The target was an SMI1/KNR4 family protein from Actinomycetes, possibly a single domain of it. Its binding site combined helices, strands and loops, with acidic side chains scattered among aromatic and other hydrophobic ones.

Target sequence: MSNAYSPVPELNSLKEFQERCGSEYYANEFELVEFGKPSGAETYSDEQEFIDSFVCFARANRSGSDYAFWRVDHRADLAASPVVVFGDEGGICVVAGNIRDLFRQLGCDWWQWPSWESAQFMEPDPDDKPSPRHGDYLEWLKENFGLTPPDDPNELRHIAEAEFGARLESWVDRFYQDPMDL

Starting minibinder, 63 residues: MSKEGKILVRMRIRVINKFKIDAKEAIEAGDLEALKAAEEEFIRKYAKFLKKLAEYKREHHHH

Co-folded model of the target and the binder:
């Protein structure tokens, strides 16, 4: 109990499942990493309040993008906190309203293609092979949470953006200190 | 400021800060190859920023 992977029970369950998968993907280029590793927030601001508001937990794609919780309103309950993507080329974008919605999105086996403007999921080419352990992931998702994937993971992203997008933009804007003369 | 302008501000800030962080770590480690990689990334990404800035100025310039 005291040696859990994270303080988030949902992630601890996923971590156990990931360990059973070994090195094989169960969702497209997704992998839990060390809980709380640096999120890259320090490339936007050196303010500790900003840096501490994000808690990284997963690789979002092989290009170097990461999933992190955003502690909106200094929220202690990470399971209820929105999830953002730190894009490898830049950008901090809301992707899900909570971790269980992200788990549903992962059930689509789409890949994460973020930009400065959004954390969009992109449908794989029909000729691409699904993630090797994806069927096991869907079974795990249903058995442990009673959840199934949406038809389009971006619908959940849009819902999360509607609730949290402007709030995140305001939060990030608070910590920029290098205005350009545009 | 437009949404596009805000993105440009953030892009410039991130490109500079990423380089400062990566370069500091490379120097502290005495790792010349990491420093060169940080410099190459900075040059590439700053050029991309400048291109987008030029595009923005053409599209948002008012007479």
């Amino acid at each position: 109990m005291s040696n859990a992977y994270s303080p988030v029970p949902e992630l601890n369950s996923l971590k156990e499942f990931q360990e059973r998968c070994g090195s094989e993907y169960y969702a497209n280029e997704f992998e839990l990493v060390e809980f709380g590793k640096p999120s890259g927030a320090e490339t936007y601001s050196d303010e500790q309040e900003f840096i501490d508001s994000f808690v990284c937990f997963a690789r979002a794609n092989r290009s170097g993008s990461d999933y992190a919780f955003w502690r909106v309103d200094h929220r202690a309950d990470l399971a209820a906190s929105p999830v953002v993507v730190f894009g490898d080329e830049g950008g901090i974008c809301v992707v899900a309203g909570n971790i269980r919605d992200l788990f549903r999105q992962l059930g689509c086996d789409w890949w994460q293609w973020p930009s400065w403007e959004s954390a969009q999921f992109m449908e794989p080419d029909p000729d691409d092979k699904p993630s090797p352990r994806h069927g096991d992931y869907l079974e795990w998702l249903k058995e442990n949470f009673g959840l199934t994937p949406p038809d389009d993971p971006n619908e959940l992203r849009h819902i999360a953006e509607a609730e949290f997008g402007a709030r995140l933009e305001s939060w990030v804007d608070r910590f920029y200190q290098d205005p350009m003369d545009l | 400021m437009s949404k596009e302008g805000k993105i440009l501000v953030r892009m410039r800030i991130r490109v500079i800060n990423k380089f400062k962080i990566d370069a500091k770590e490379a120097i502290e480690a005495g790792d010349l190859e990491a420093l060169k990689a940080a410099e190459e990334e900075f040059i590439r990404k700053y050029a991309k920023f400048l291109k987008k800035l030029a595009e923005y100025k053409r599209e948002h310039h008012h007479h």

All structures and binding effects described here came from computation, not measurement. The binder's first helix made most of the starting contacts, reaching target Thr43, Tyr44, Trp116 and Tyr176, while its second helix met target Glu89, Met180 and Leu182. Each variant mutated the current lead, meaning the best binder so far, and only improvements were kept.

## Variant 1

The mutations p.Arg14Glu and p.Asn17Asp made the first helix more acidic. Arg14 had touched target Thr43, Tyr44, Gly90 and Trp116 and hydrogen-bonded to the Asp88 backbone; Asn17 had bonded to the backbone of target Thr43.

The pair was a large predicted loss for binding. No reliable pose emerged, but repulsion from this acidic patch was a plausible cause.

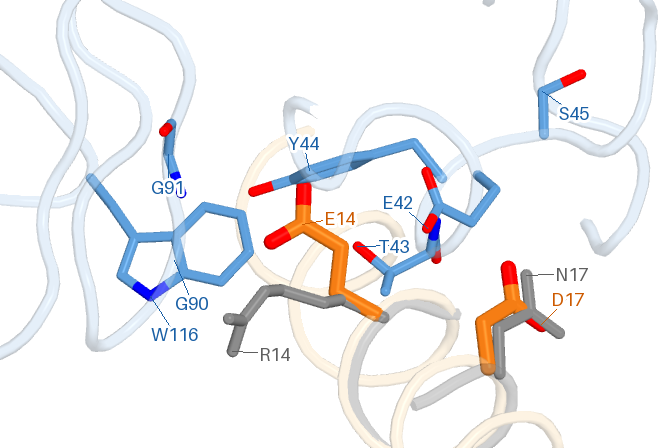
Mutations p.Arg14Glu and p.Asn17Asp overlaid on the earlier pose near target Thr43, Tyr44 and Trp116, with old side chains gray, new ones orange and target residues blue. Dashes in these pictures mark polar contacts in a single prediction; the discussion ignores those that don't recur across predictions.

## Variant 2

Here p.Arg14Glu came with p.Arg12Ser and p.Asn17Thr. Arg14 and Asn17 had both met target Thr43, while Arg12 had salt-bridged target Asp178 and touched Met180.

With these modifications, predicted affinity fell sharply, and the binder could not be placed confidently. Removing two arginines probably weakened its charge complementarity.

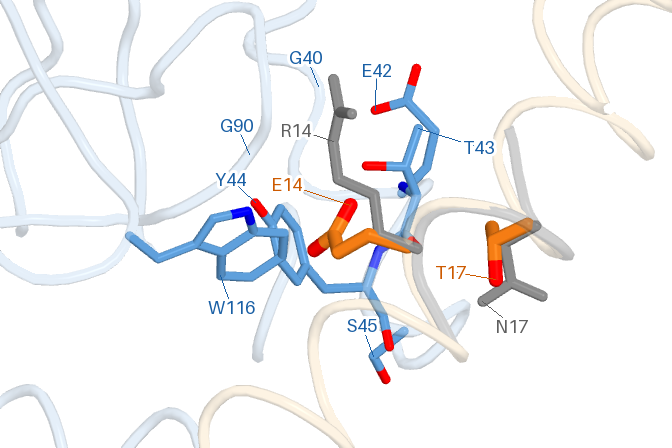
Mutations p.Arg14Glu and p.Asn17Thr overlaid on the earlier pose near target Thr43, Tyr44 and Trp116.

## Variant 3

The mutations p.Gly5Lys and p.Leu53Lys, one per helix, replaced residues that had only grazed target Leu182.

I read the prediction as a non-event for binding, and the lead stayed. Binder Lys53 and Lys57 rested against target Leu182, and Lys5 brushed target Met180. Lysine's long hydrocarbon stem may have sufficed at this edge.

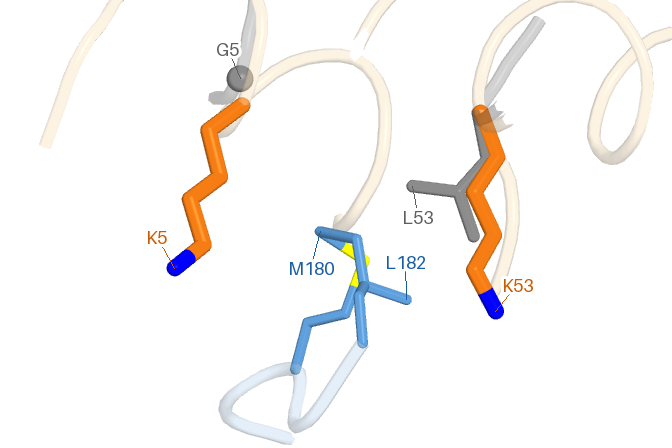
Mutations p.Gly5Lys and p.Leu53Lys beside target Met180 and Leu182.

## Variant 4

This variant combined p.Gly5Ala, p.Ile7Leu, p.Ile13Thr and p.Lys51Glu. Ile7 had lain against target Trp116 and Glu117, and Ile13 against target Tyr44, Tyr176 and Asp178. Gly5 and Lys51 had made little or no contact.

The computed verdict was an impaired binder. Altered packing at either isoleucine might have mattered, but there was no dependable pose to inspect.

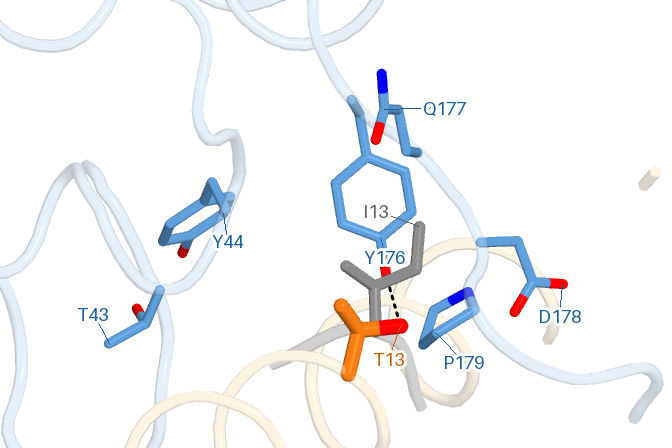
Mutation p.Ile13Thr near target Tyr44, Tyr176 and Asp178.

## Variant 5

Next came p.Gly5Ala, p.Ile7Phe, p.Glu25Ala and p.Glu39Lys. Of the replaced residues, only Ile7 had made substantial contact, with target Trp116 and Glu117.

The set was a modelled loss for binding, with an uncertain pose. Phenylalanine may have been too bulky at position 7, though its effect was not isolated.

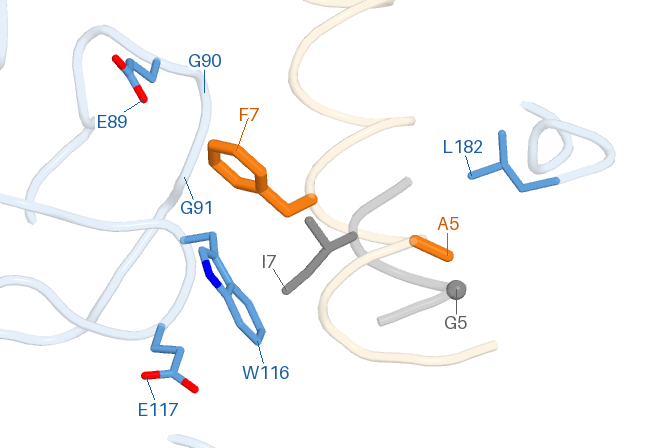
Mutations p.Ile7Phe and p.Gly5Ala with target Gly90, Trp116 and Leu182.

## Variant 6

The mutations were p.Met1Tyr, p.Met11Ile, p.Lys18Leu and p.Lys45Tyr. Met11 had touched target Trp116, and Lys18 target Thr43. Met1 had skimmed target Leu182, and Lys45 target Asp88 and Glu89.

Once these were introduced, expected affinity dropped steeply. No trustworthy pose resulted; losing two positive charges or methionine's flexible fit could have contributed.

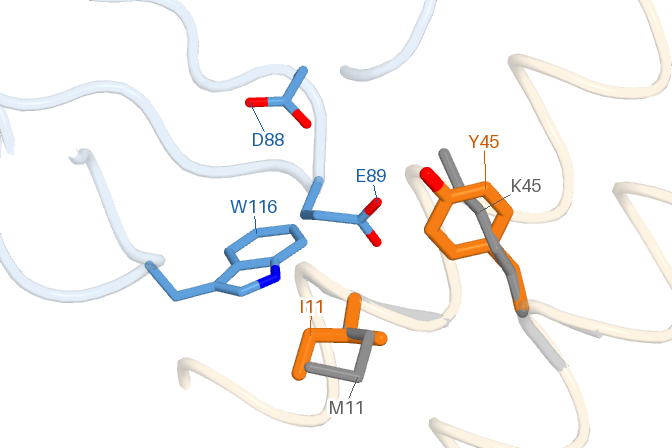
Mutations p.Lys45Tyr and p.Met11Ile overlaid on the earlier pose near target Asp88, Glu89 and Trp116.

## Variant 7

The first helix received p.Gly5Leu and p.Ile7Val, and the second p.Arg44Glu and p.Lys52Tyr. Gly5 had grazed target Leu182 and Ile7 had met target Trp116 and Glu117; the other two had lacked steady partners.

As I saw it, this was a predicted gain, and it became the current lead. The binder shifted, setting Val7 against target Gly90 and Trp116, while Tyr52 hydrogen-bonded to target Glu89 and leaned on Trp116. Binder Leu8 also reached that tryptophan, although binder Arg10 left it and lost its salt bridges to target Glu169 and Asp173. Leu5 and Glu44 added little contact, so compact valine and aromatic tyrosine were the likelier contributors.

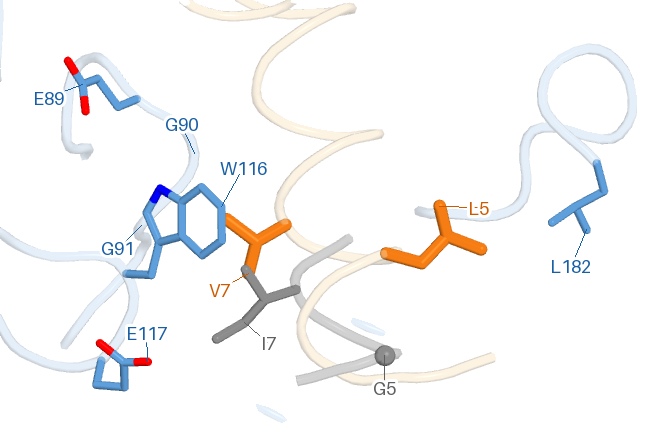
Mutations p.Ile7Val and p.Gly5Leu with target Gly90, Trp116 and Leu182.

## Variant 8

This variant carried p.Leu5Ala, p.Ile13Thr, p.Arg14Asn and p.Tyr52Arg. Leu5 had brushed target Leu182, Ile13 had met target Tyr44 and Tyr176, and Tyr52 target Glu89 and Trp116. Arg14 had reached target Thr43, Tyr44, Asp88 and the Gly64 backbone.

The predicted verdict was a severely impaired binder. In a shifted pose, Thr13 hydrogen-bonded to target Tyr176, Asn14 bonded to target Thr43, and Arg52 paired with target Glu117. These polar links apparently could not replace arginine's reach and the lost packing, including that of binder Val7 on target Gly90.

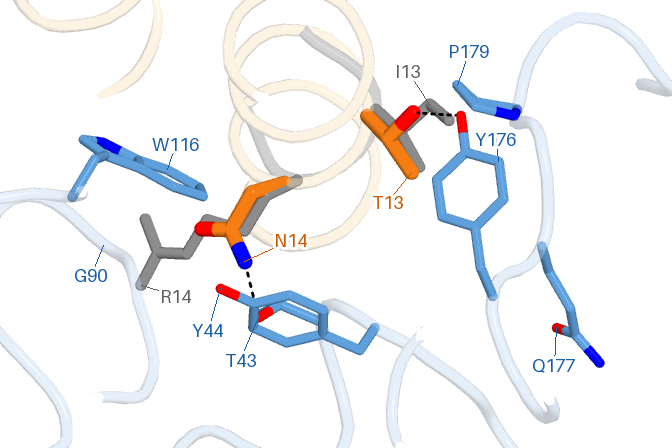
Mutations p.Arg14Asn and p.Ile13Thr near target Thr43, Trp116 and Tyr176, with the old binder overlaid on the new pose.

## Variant 9

The mutations were p.Lys3Tyr, p.Ile13Thr and p.Glu39Ala. Lys3 had just reached target Glu169, Ile13 had rested on target Tyr44 and Tyr176, and Glu39 had no regular partner.

Together they were a large computed loss for binding. Without a credible pose, contacts could not explain it.

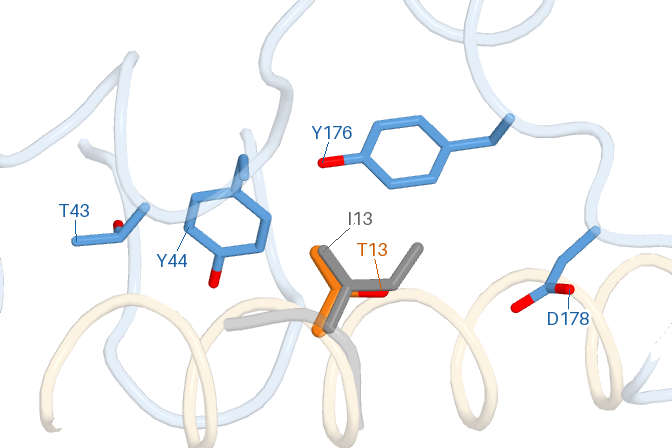
Mutation p.Ile13Thr overlaid on the earlier pose near target Tyr44 and Tyr176.

## Variant 10

Here p.Lys3Tyr and p.Glu39Ala were tried with Ile13 retained, again replacing residues with little or no target contact.

Through this pair, predicted affinity rose, giving a new lead. Tyr3 lay against target Trp116 and hydrogen-bonded to its backbone, probably mattering more than Ala39, which made no steady contact. Binder Arg10 regained its salt bridges to target Glu169 and Asp173, and binder Lys45 paired with target Glu89. The comparison with variant 9 implicated p.Ile13Thr in that loss.

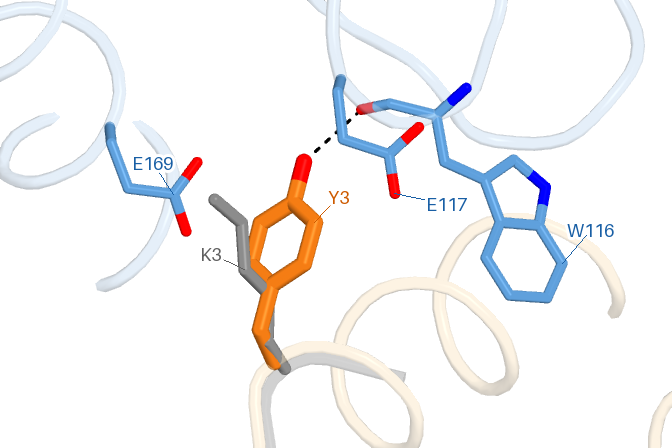
Mutation p.Lys3Tyr beside target Trp116, Glu117 and Glu169.

## Variant 11

This variant joined p.Ile13Thr with p.Val15Thr and p.Glu41Tyr. Ile13 had contacted target Tyr44 and Tyr176; neither Val15 nor Glu41 had consistently touched the target.

In my reading, the prediction was a gain, and all three were carried forward. Thr13 kept both tyrosine contacts, and Thr15 stayed off the interface. On the second helix, Tyr41 met target Ser63 and hydrogen-bonded to its backbone, while Lys45 settled against target Asp88 and Glu89. Binder Arg14 added a bond to the backbone of target Asp88.

Adding p.Ile13Thr alone to the same sequence had been unfavorable in variant 9, so its companions made the difference, plausibly through the extra anchor at Tyr41.

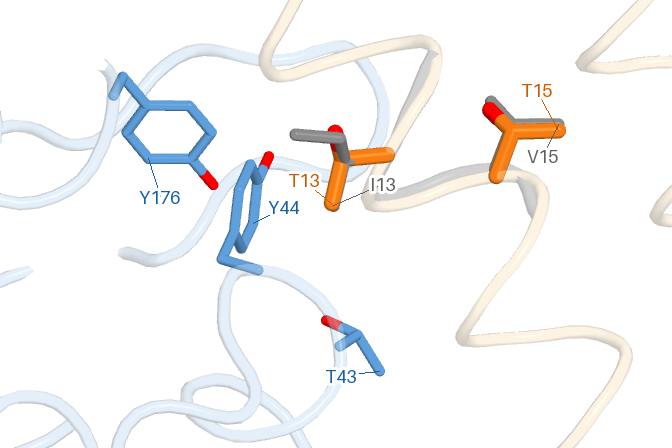
Mutations p.Ile13Thr and p.Val15Thr with target Thr43, Tyr44 and Tyr176.

## Variant 12

Next were p.Glu4Ser, p.Arg14Ser and p.Leu53Thr. Glu4 had touched target Trp116, and Leu53 target Leu182. Arg14 had lain along target Thr43 and Tyr44, bonding to the Gly64 and Asp88 backbones.

The modelled verdict was a much poorer binder. Ser14 managed only a hydrogen bond to target Thr43, Ser4 grazed target Glu117, and Thr53 lost steady contact. Serine was presumably too short to reach arginine's backbone partners, although the other losses could also have counted.

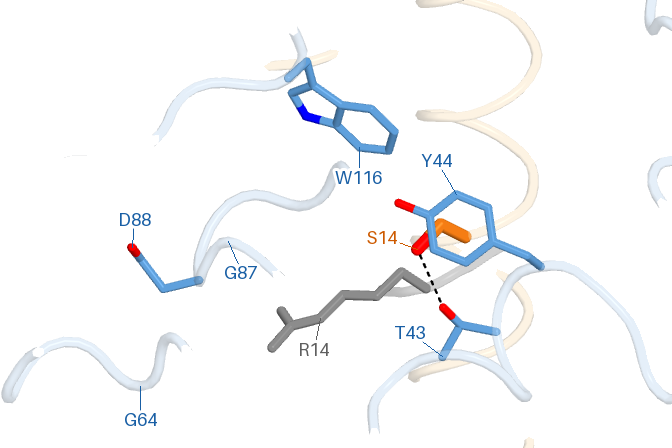
Mutation p.Arg14Ser near target Thr43, Gly64 and Asp88.

## Variant 13

This set comprised p.Leu5Ala, p.Val7Leu, p.Tyr41Glu and p.Tyr52Lys. Leu5 had touched target Met180, Val7 target Gly90 and Trp116, Tyr41 target Ser63, and Tyr52 target Glu89 and Trp116.

It was a large predicted loss for binding. Leu7 traded target Gly90 for Glu117, Ala5 scarcely reached target Met180, and Glu41 disengaged. Lys52 still met target Trp116, but both tyrosine hydrogen bonds were gone, probably contributing to the decline.

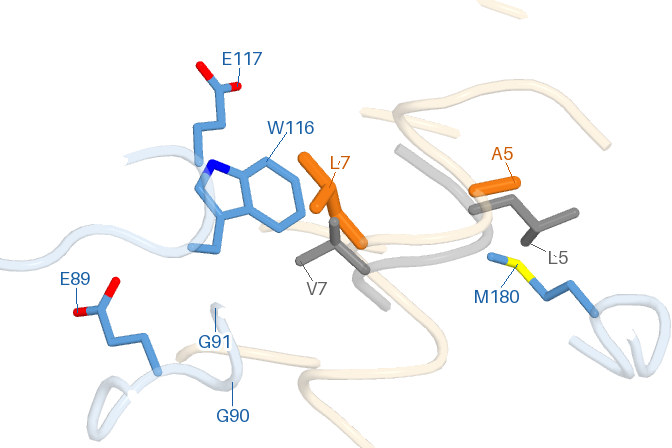
Mutations p.Val7Leu and p.Leu5Ala with target Gly90, Trp116 and Met180.

## Variant 14

Here p.Glu4Arg accompanied p.Phe49Pro, p.Tyr52Phe and p.Leu53Phe. Glu4 had met target Trp116, Phe49 target Met180, Tyr52 target Glu89 and Trp116, and Leu53 target Leu182.

With the binder so modified, computed affinity fell greatly, and its placement was unresolved. Proline may have disrupted the second helix, and Phe52 lacked the hydroxyl needed to bond to target Glu89.

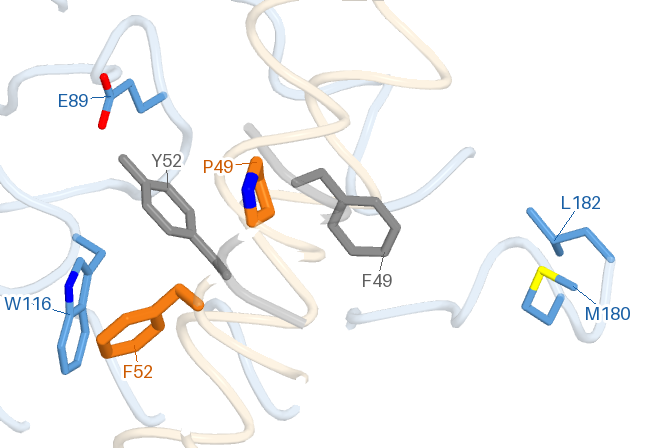
Mutations p.Tyr52Phe and p.Phe49Pro near target Glu89, Trp116 and Met180.

## Variant 15

The first helix received p.Tyr3Phe, p.Lys6Phe, p.Leu8Lys and p.Arg12Glu. Tyr3 had bonded to the backbone of target Trp116, and Lys6 had salt-bridged target Asp173. Leu8 had touched target Trp116 and, like Arg12, target Met180.

To my eye, this was a large predicted loss. No convincing pose emerged, but removing two polar partners and placing charge against a hydrophobic surface were reasonable suspects.

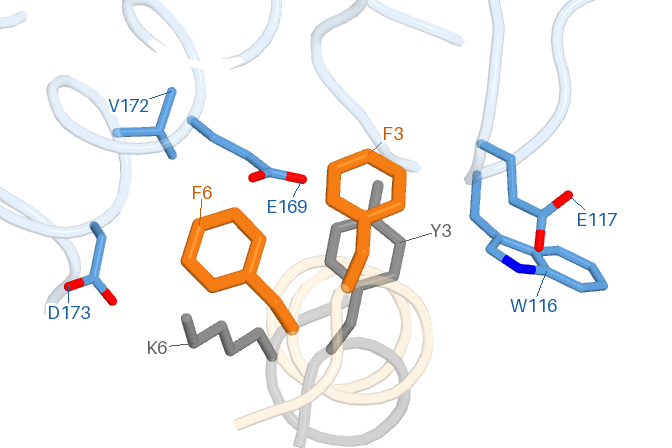
Mutations p.Tyr3Phe and p.Lys6Phe near target Trp116, Glu169 and Asp173.

## Variant 16

The mutations p.Val7Leu and p.Tyr52Lys were tried as a pair. Val7 had sat against target Gly90 and Trp116, and Tyr52 had engaged target Glu89 and Trp116.

The computed verdict was a greatly impaired binder. Both new residues touched target Trp116, but their links to target Gly90 and Glu89 vanished, as did the hydrogen bond from binder Tyr3. These two mutations from variant 13 thus sufficed for a large loss, probably by disturbing the fit around the tryptophan, though their separate shares remained unknown.

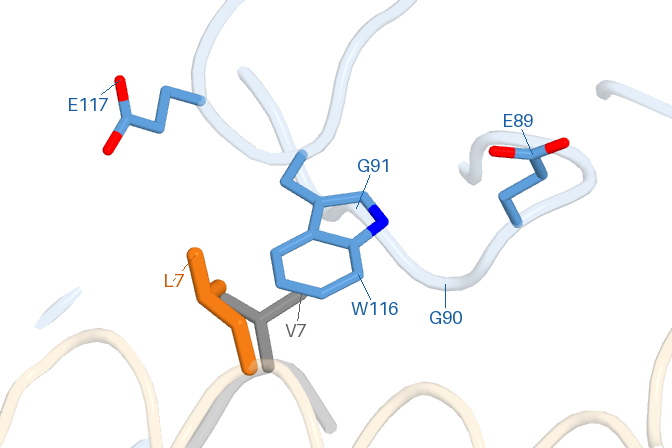
Mutation p.Val7Leu near target Gly90, Trp116 and Glu117.

## The final design

Variant 11 was the best overall, with far better predicted binding than the start and a confidently modelled interface. It carried p.Lys3Tyr, p.Gly5Leu, p.Ile7Val, p.Ile13Thr, p.Val15Thr, p.Glu39Ala, p.Glu41Tyr, p.Arg44Glu and p.Lys52Tyr.

Final sequence: MSYELKVLVRMRTRTINKFKIDAKEAIEAGDLEALKAAAEYFIEKYAKFLKYLAEYKREHHHH

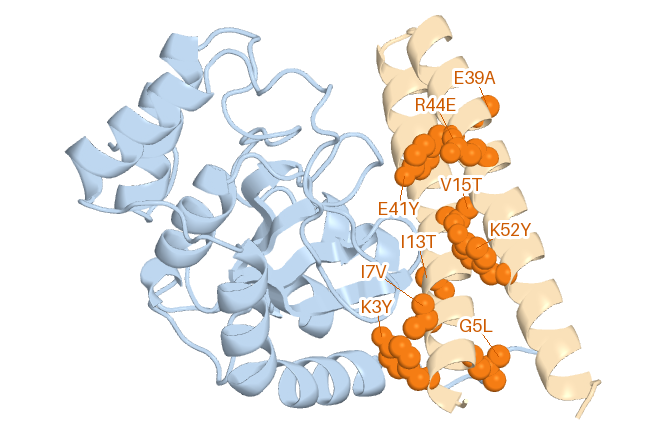
The final complex, with the target pale blue, the binder pale orange and side chains differing from the start as orange spheres.

The predictions favored surrounding target Trp116 with a compact Val7, a hydrophobic Leu8, and tyrosines at binder positions 3 and 52 that could both pack and hydrogen-bond. Binder Tyr41 played a similar role at target Ser63. They also favored long, positive side chains: binder Arg14 reaching the target backbone at Gly64 and Asp88, Lys6 and Arg10 facing the target's Glu169 and Asp173 patch, and Lys45 and Lys48 facing its Asp88 and Glu89 patch. Hydrophobic binder residues at 5, 9, 49 and 53 covered target Met180 and Leu182.

Disfavored combinations included short or acidic residues at binder position 14, leucine or phenylalanine at 7, proline in the second helix, and replacements of the interface tyrosines. Threonine at 13 was favored only alongside Thr15 and Tyr41, so it was best avoided without them.